Engineer: The target is the anti-sigma-B factor antagonist from Staphylococcus epidermidis.

Target sequence: MNLNIETITHDDFYEVKVGGELDVYTVPELEEVLVPMRQEGTHDVHVNLANVSYMDSTGLGLFVGTLKALNQNDKNLYILGVSERIGRLFDITGLKDLMHVNEGTEVE

Starting minibinder: SEASREIREKLKEAFRKAREKLEARKGEPGAKEEVKRELKEDLREVKREAKELGVENAKDLIGEDLLDVPVDDGLNVLVDAVIEVMAEQ

Computed backbone of the complex, before any changes:
Amino acid sequence: MNLNIETITHDDFYEVKVGGELDVYTVPELEEVLVPMRQEGTHDVHVNLANVSYMDSTGLGLFVGTLKALNQNDKNLYILGVSERIGRLFDITGLKDLMHVNEGTEVE
Amino acid sequence: SEASREIREKLKEAFRKAREKLEARKGEPGAKEEVKRELKEDLREVKREAKELGVENAKDLIGEDLLDVPVDDGLNVLVDAVIEVMAEQ
Repeated sequence: MNLNIETITHDDFYEVKVGGELDVYTVPELEEVLVPMRQEGTHDVHVNLANVSYMDSTGLGLFVGTLKALNQNDKNLYILGVSERIGRLFDITGLKDLMHVNEGTEVE
Repeated sequence: SEASREIREKLKEAFRKAREKLEARKGEPGAKEEVKRELKEDLREVKREAKELGVENAKDLIGEDLLDVPVDDGLNVLVDAVIEVMAEQ
């Protein structure tokens, strides 16, 4: 199964819109997009999960790794469009206290 | 369900406990690895309890999330990543 990934470059941040299911089989596709961005370290990264219907711990691991790399370059990761169900993953792990989840989130 | 809610609270408690241990032992050599090991043990125990309560197949537990990871490698990757970020705070 493949993800739908759309990348949009803004002046101050990259926008990455994701659709589908995030699991061990699909996460590598998103990682290929996020790794260059987080290694470059010149922009914040906004990941929009509004069209993500399912996410497991593999997806969370990708975002945590991305956050760590971005923070090393004084950049931030914003996870936006997070459903209540997927948001529980961030709440249960305590990651809402460590990264921006739905913060500044007039994302449509 | 009530059982699903109980398991979610146990998961949340496990991660909160790990965070508190990291804060209490900040800068101590080996603390990060010990907290990783303890969290992994706690999560396996919660998974066992979820199975006993009949919620192991319930995708409504936490959205097919932490307990549906099919391999130990996925669990280890998540724990390692979360602990690394927690330790940097």

All structures and binding effects here are computed and would need experiments to confirm them.

Binder L66, in helix 3, rests against target S57 and T93. Would the L66Y variant be preferred over the starting reference?

Analyst: No; neither is predicted to bind better, so the reference stays. Y66 meets target L89 instead, perhaps trading one contact surface for a comparable one.

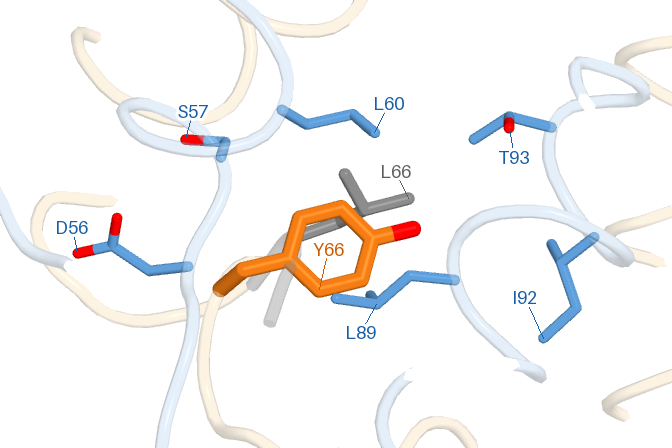
L66Y near target S57, L89 and T93, with the old side chain gray, the new one orange and target residues blue. These views use one predicted model apiece and draw its polar contacts as dashes; some don't hold up in repeat predictions, and the text doesn't count them.

Engineer: Loop residue V69 touches target S57, and helix 4's L78 touches target S57 and L60. Is V69E with L78V likely to gain or lose affinity?

Analyst: Likely neither; predicted affinity holds, and neither mutation is kept. E69 finds no lasting partner, while the smaller valine preserves leucine's contacts.

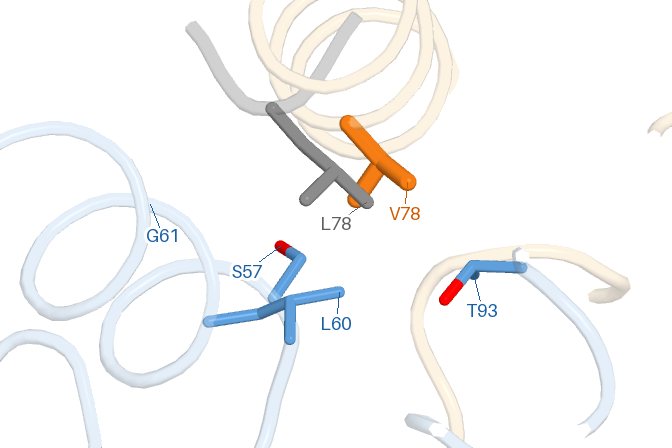
L78V beside target S57 and L60.

Engineer: Helix 3's D65 lies against target L89, and the binder's terminal Q89 against target L98. Would D65G with Q89Y tighten or loosen the grip?

Analyst: Neither, by prediction, so the reference stands. G65 makes a backbone hydrogen bond with target S57, and Y89 bonds to target N71. Losses elsewhere, including binder E88's salt bridge to target K68, may offset these.

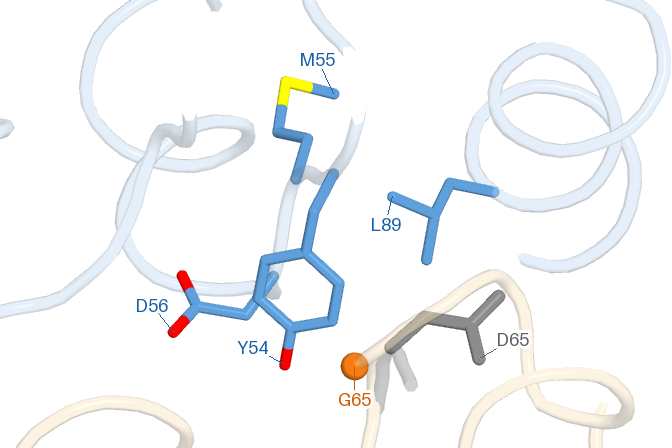
D65G near target Y54, D56 and L89.

Engineer: Helix 1's R8 sits near target R88; it and helix 3's I62 touch target I92, while D65 meets target L89. Is the R8E, I62P, D65A variant a stronger or weaker binder?

Analyst: A stronger one, as modelled, and it becomes the reference. E8 forms a salt bridge with target R88, plausibly turning repulsion into attraction. P62 rests on target R85 and R88. A65 fits against target Y54, D56 and L89 and bonds backbone to backbone with S57. No mutation can be credited alone.

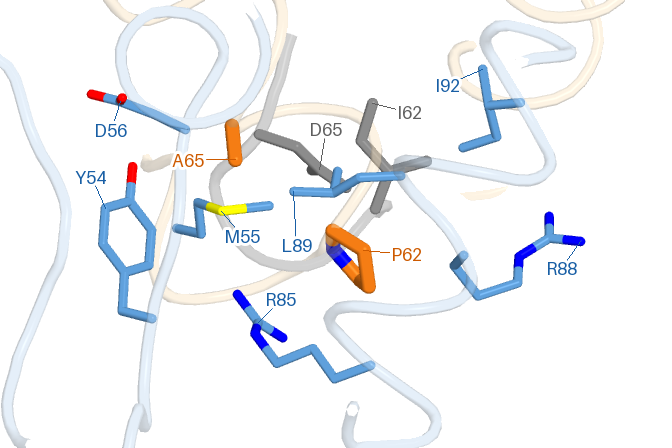
D65A and I62P among target Y54, D56, R85, R88 and L89.

Engineer: Binder E8 pairs with target R88, and binder L78 contacts target S57 and L60. Would E8R with L78I be preferred?

Analyst: No, the reference is predicted to bind better. R8 again puts positive charge beside target R88, a likely penalty, though I78 also loses target S57.

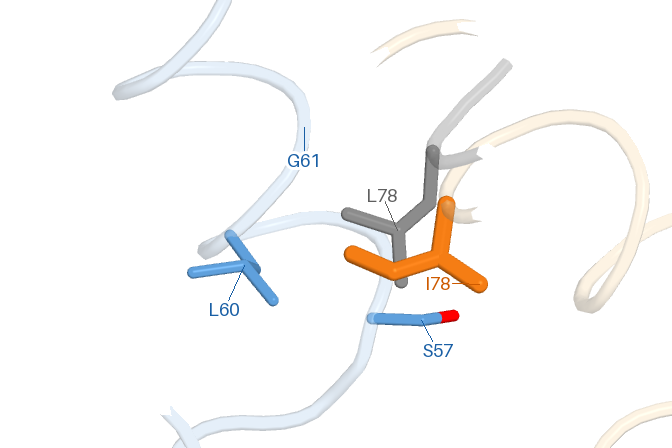
L78I beside target S57, L60 and G61.

Engineer: Helix 1's F15 touches target T93, loop residue D60 has a backbone hydrogen bond to target R85, P62 meets target R85 and R88, and helix 4's V82 meets target L95. Does F15H, D60E, P62Q, V82F gain or lose affinity?

Analyst: It is expected to lose a great deal. H15 and Q62 retain their partners, but E60 loses its bond and F82 only grazes target V64, T93 and L95. The ring may be too bulky there, though the other mutations obscure the cause.

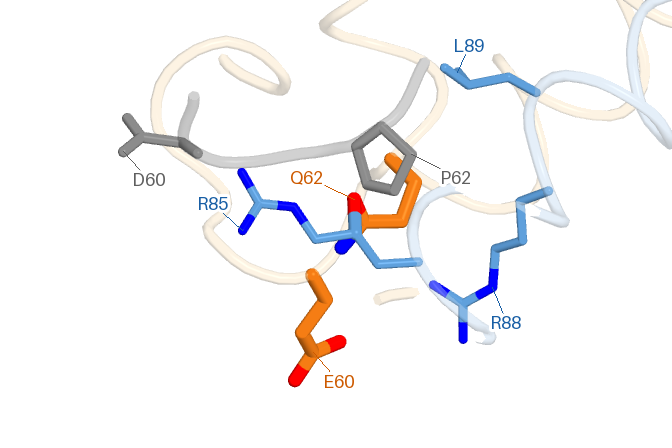
P62Q and D60E near target R85, R88 and L89.

Engineer: Helix 4's A81 touches target V64. Would A81H tighten or loosen the grip?

Analyst: Tighten it, by prediction, so H81 joins the reference. Histidine spans target G61, V64 and G65. Glycines lack side chains, probably leaving a shallow surface that a ring covers better than alanine's methyl group.

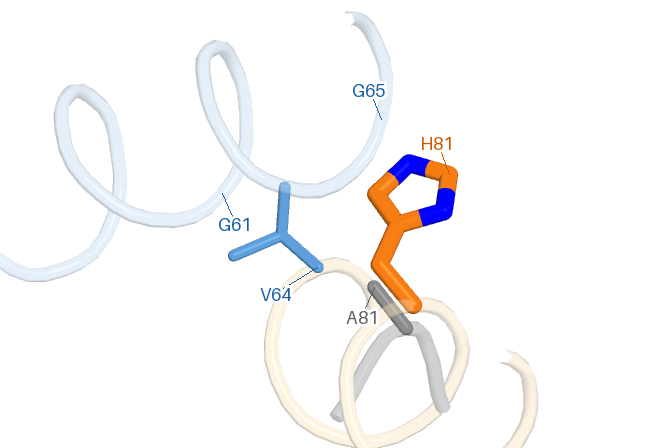
A81H against target G61, V64 and G65.

Engineer: Binder D60 bonds to target R85, and binder V69 now only brushes target D56, S57 and T58. Is D60Y with V69S stronger or weaker?

Analyst: Neither; modelled binding is equivalent, and the reference stays. Y60 keeps the backbone bond and S69 merely skims target S57, suggesting neither original side chain contributes much.

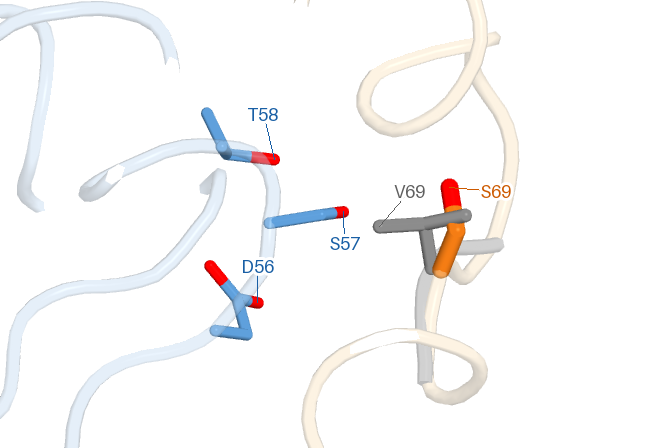
V69S near target D56, S57 and T58.

Engineer: Helix 1's K12 forms a salt bridge with target D91 and touches I92. Binder D60 bonds to target R85, and helix 3's L67 grazes target S57. Would K12L, D60G, L67F be preferred?

Analyst: No, the reference is predicted to bind far better. G60 keeps its bond, but L12 cannot form the salt bridge, F67 has no stable partner, and binder L66 loses target S57, I92 and T93. Both the missing charge and a disturbed helix 3 could contribute.

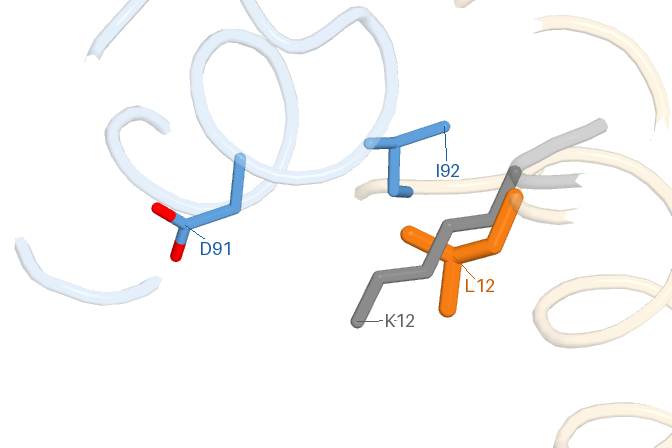
K12L beside target D91 and I92.

Engineer: Binder L66 nestles among target L89, I92 and T93, with a backbone hydrogen bond to S57. Helix 4's M86 touches target L98. Is L66F with M86S likely to gain or lose affinity?

Analyst: Lose it, according to the prediction. F66 reaches target L60 as well, but S86 scarcely meets L98, and the binder loses K12's salt bridge and loop residue D68's hydrogen bond to target Y54. The ring's extra contact apparently does not compensate.

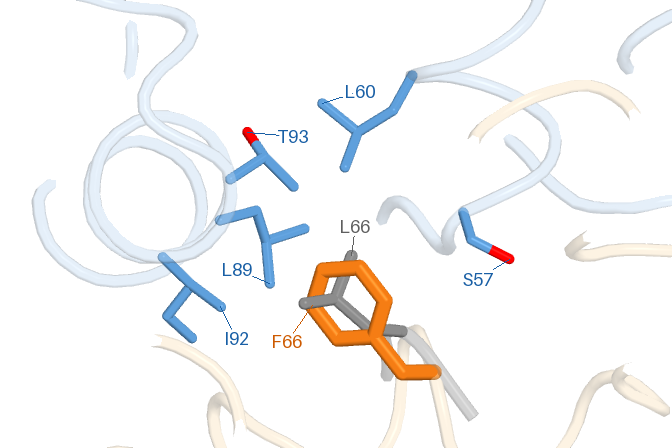
L66F among target S57, L60, L89, I92 and T93.

Engineer: Binder P62 leans on target R85 and R88, and helix 4's L75 brushes target S57. Would P62R with L75I tighten or loosen the grip?

Analyst: Loosen it, as modelled. R62 leaves those arginines for a salt bridge with target E21, and I75 makes no lasting contact. A positive side chain may be unwelcome where proline sat.

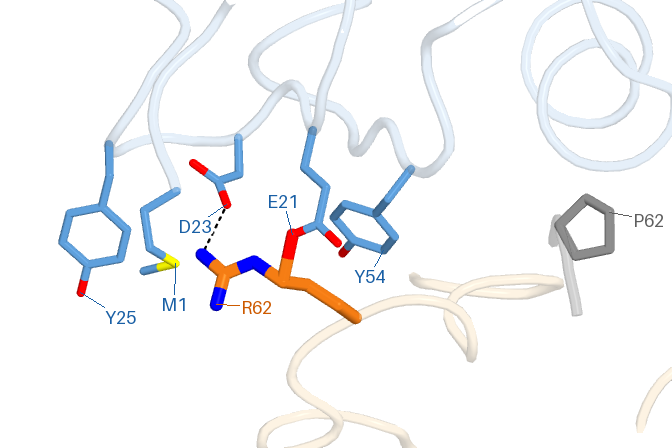
P62R near target E21, D23 and Y54, with the old binder superimposed on the new pose.

Engineer: Binder K12 engages target D91 and I92, L67 skims target S57, and helix 4's E84 touches target K68. Is K12A, L67F, E84Q stronger or weaker?

Analyst: Much weaker, by prediction. Q84 retains its contact, but A12 loses D91 and nearly loses I92, while F67 is disengaged. Both variants that remove the charge at 12 also carry L67F, so those effects cannot be separated.

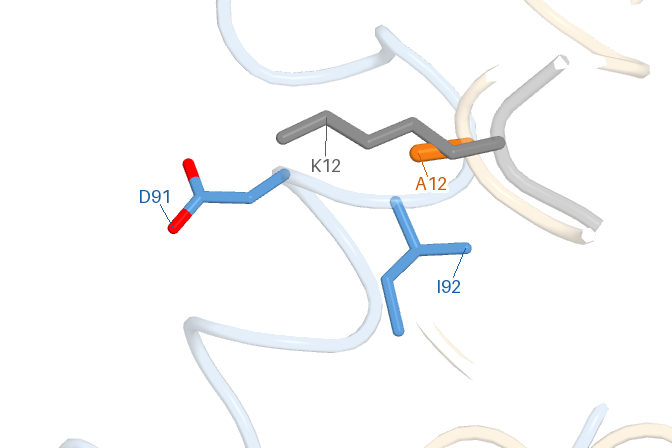
K12A beside target D91 and I92.

Engineer: Helix 1's L11 grazes target I92, and H81 covers target G61, V64 and G65. Would L11Y with H81F be preferred?

Analyst: No, the reference has better computed binding. Y11 remains peripheral, F81 trades target G61 for K68, and binder V82 and V85 each lose a contact. Phenylalanine may seat helix 4 less well, though Y11 could share the blame.

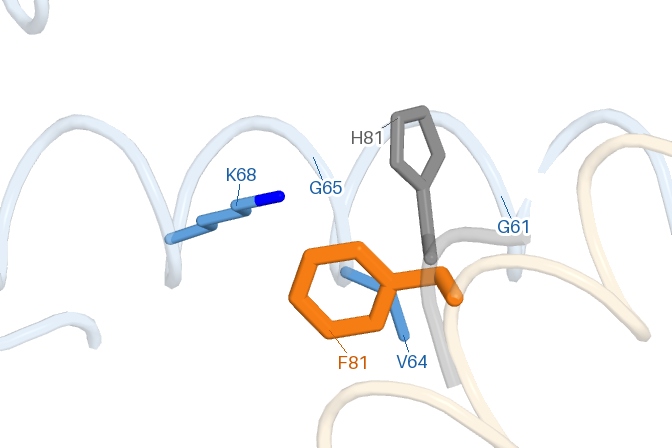
H81F near target G61, V64, G65 and K68.

Engineer: Binder A65 and D68 contact target Y54, A65 and L66 bond to target S57, and L66 sits among target L89, I92 and T93. Does A65H, L66T, D68F gain or lose affinity?

Analyst: It is expected to lose affinity. H65 moves to target R85, T66 hardly reaches target L89, and F68 loses the hydrogen bond. Together they seem to undo the close fit around helix 3.

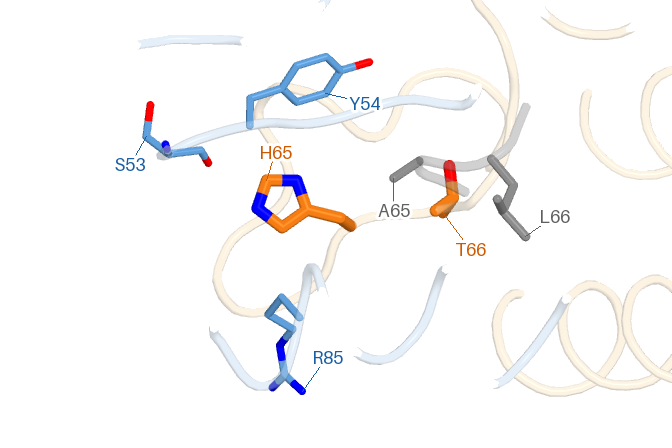
L66T and A65H near target S53, Y54 and R85, with the old binder superimposed on the new pose.

Engineer: Binder D60 bonds to target R85, and L66 occupies that same patch around target L89. Would D60E with L66S tighten or loosen the grip?

Analyst: Loosen it, in the prediction, and the binder shifts position. E60 again loses the bond, and S66 only brushes target Y54 and R85. Serine is probably too small and polar to replace leucine as an anchor.

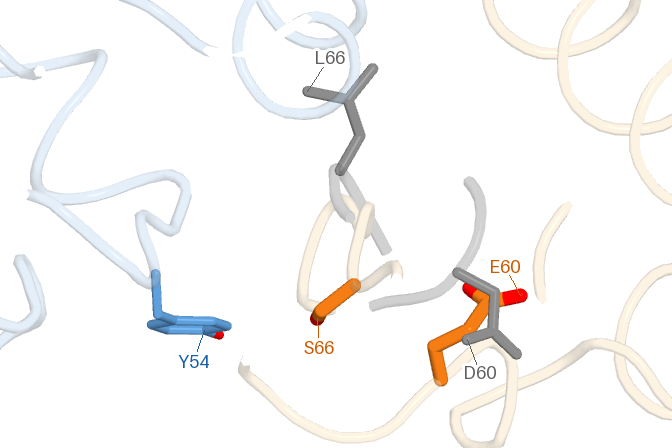
L66S and D60E near target Y54, with the old binder superimposed on the new pose.

Engineer: Binder K12 contacts target D91 and I92, and V82 contacts target V64 and L95. Is K12R with V82T stronger or weaker?

Analyst: Stronger, as computed, and it becomes the reference. R12 keeps the salt bridge and I92 contact despite lying near target R88. T82, about valine's size, retains only L95, and binder H81 loses target G61. The contacts do not explain the gain.

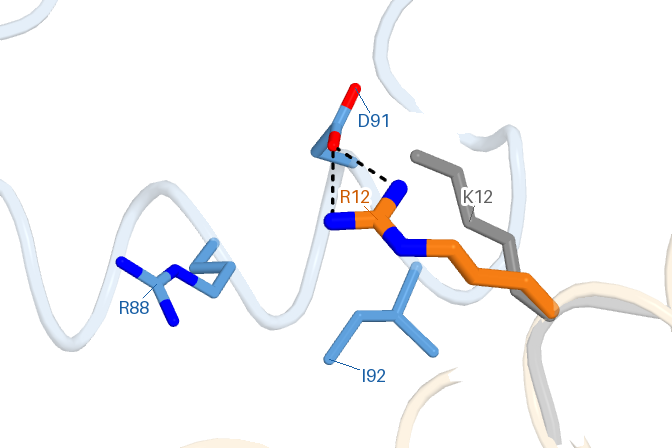
K12R among target R88, D91 and I92.

Engineer: Helix 2's E41 and helix 4's V79 have no lasting target partners, while E84 meets target K68 and M86 meets target L98. Would E41R, V79A, E84D, M86A be preferred?

Analyst: Yes, it is predicted to bind better, and all four are kept. D84 forms a salt bridge with K68, A86 retains L98, and R41 and A79 stay out of contact. Binder R19, in helix 1, gains target L98 and a hydrogen bond to G94's backbone. These polar links may help, but no mutation is isolated.

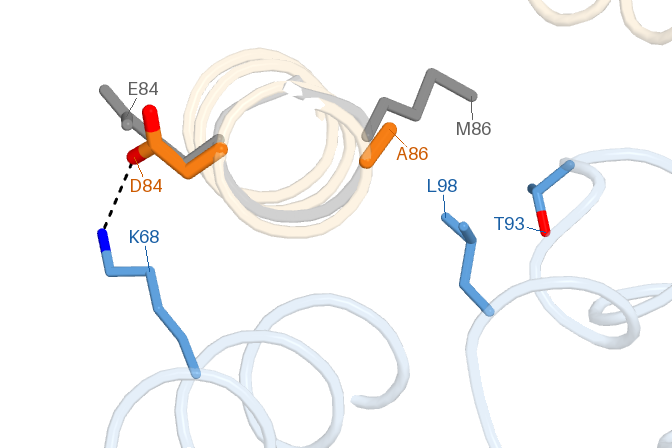
M86A and E84D near target K68, T93 and L98.

Engineer: Which design is best overall?

Analyst: That last variant, predicted to bind far better than the start. It carries R8E, K12R, E41R, I62P, D65A, V79A, A81H, V82T, E84D and M86A.

Final sequence: SEASREIEEKLREAFRKAREKLEARKGEPGAKEEVKRELKRDLREVKREAKELGVENAKDLPGEALLDVPVDDGLNVLADHTIDVAAEQ

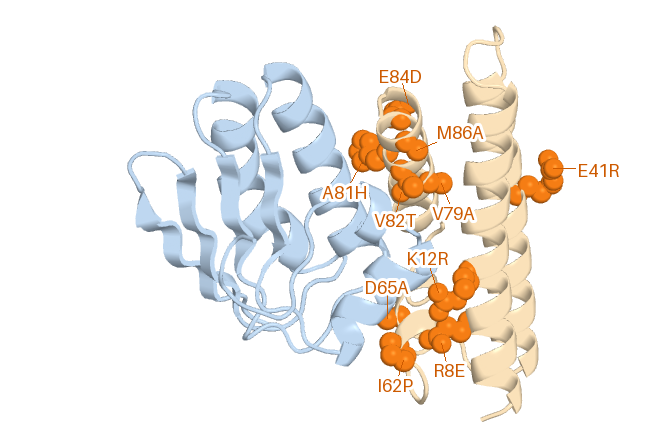
The final complex, with the target pale blue, the binder pale orange and side chains that differ from the start as orange spheres.

Engineer: What does this target want from a binder?

Analyst: The predictions favor a nonpolar center: binder L66 against target L60, L89, I92 and T93, an aliphatic residue at 78 by target S57 and L60, and binder V85 against target V64, L67 and L98. Around it they favor complementary charges: glutamate at 8 for target R88, arginine or lysine at 12 for target D91, and aspartate at 84 for target K68.

For shape, they favor proline at 62 against target R85 and R88, a small residue at 65 and a hydrogen-bonding one at 68 by target Y54, and histidine at 81 over target V64 and G65. Only that histidine's benefit is shown in isolation.

They argue against positive charge at 8 or 62, an uncharged residue at 12, small polar residues at 66, glutamate at 60, and phenylalanine at 67, 81 or 82, though each warning comes from variants with several mutations.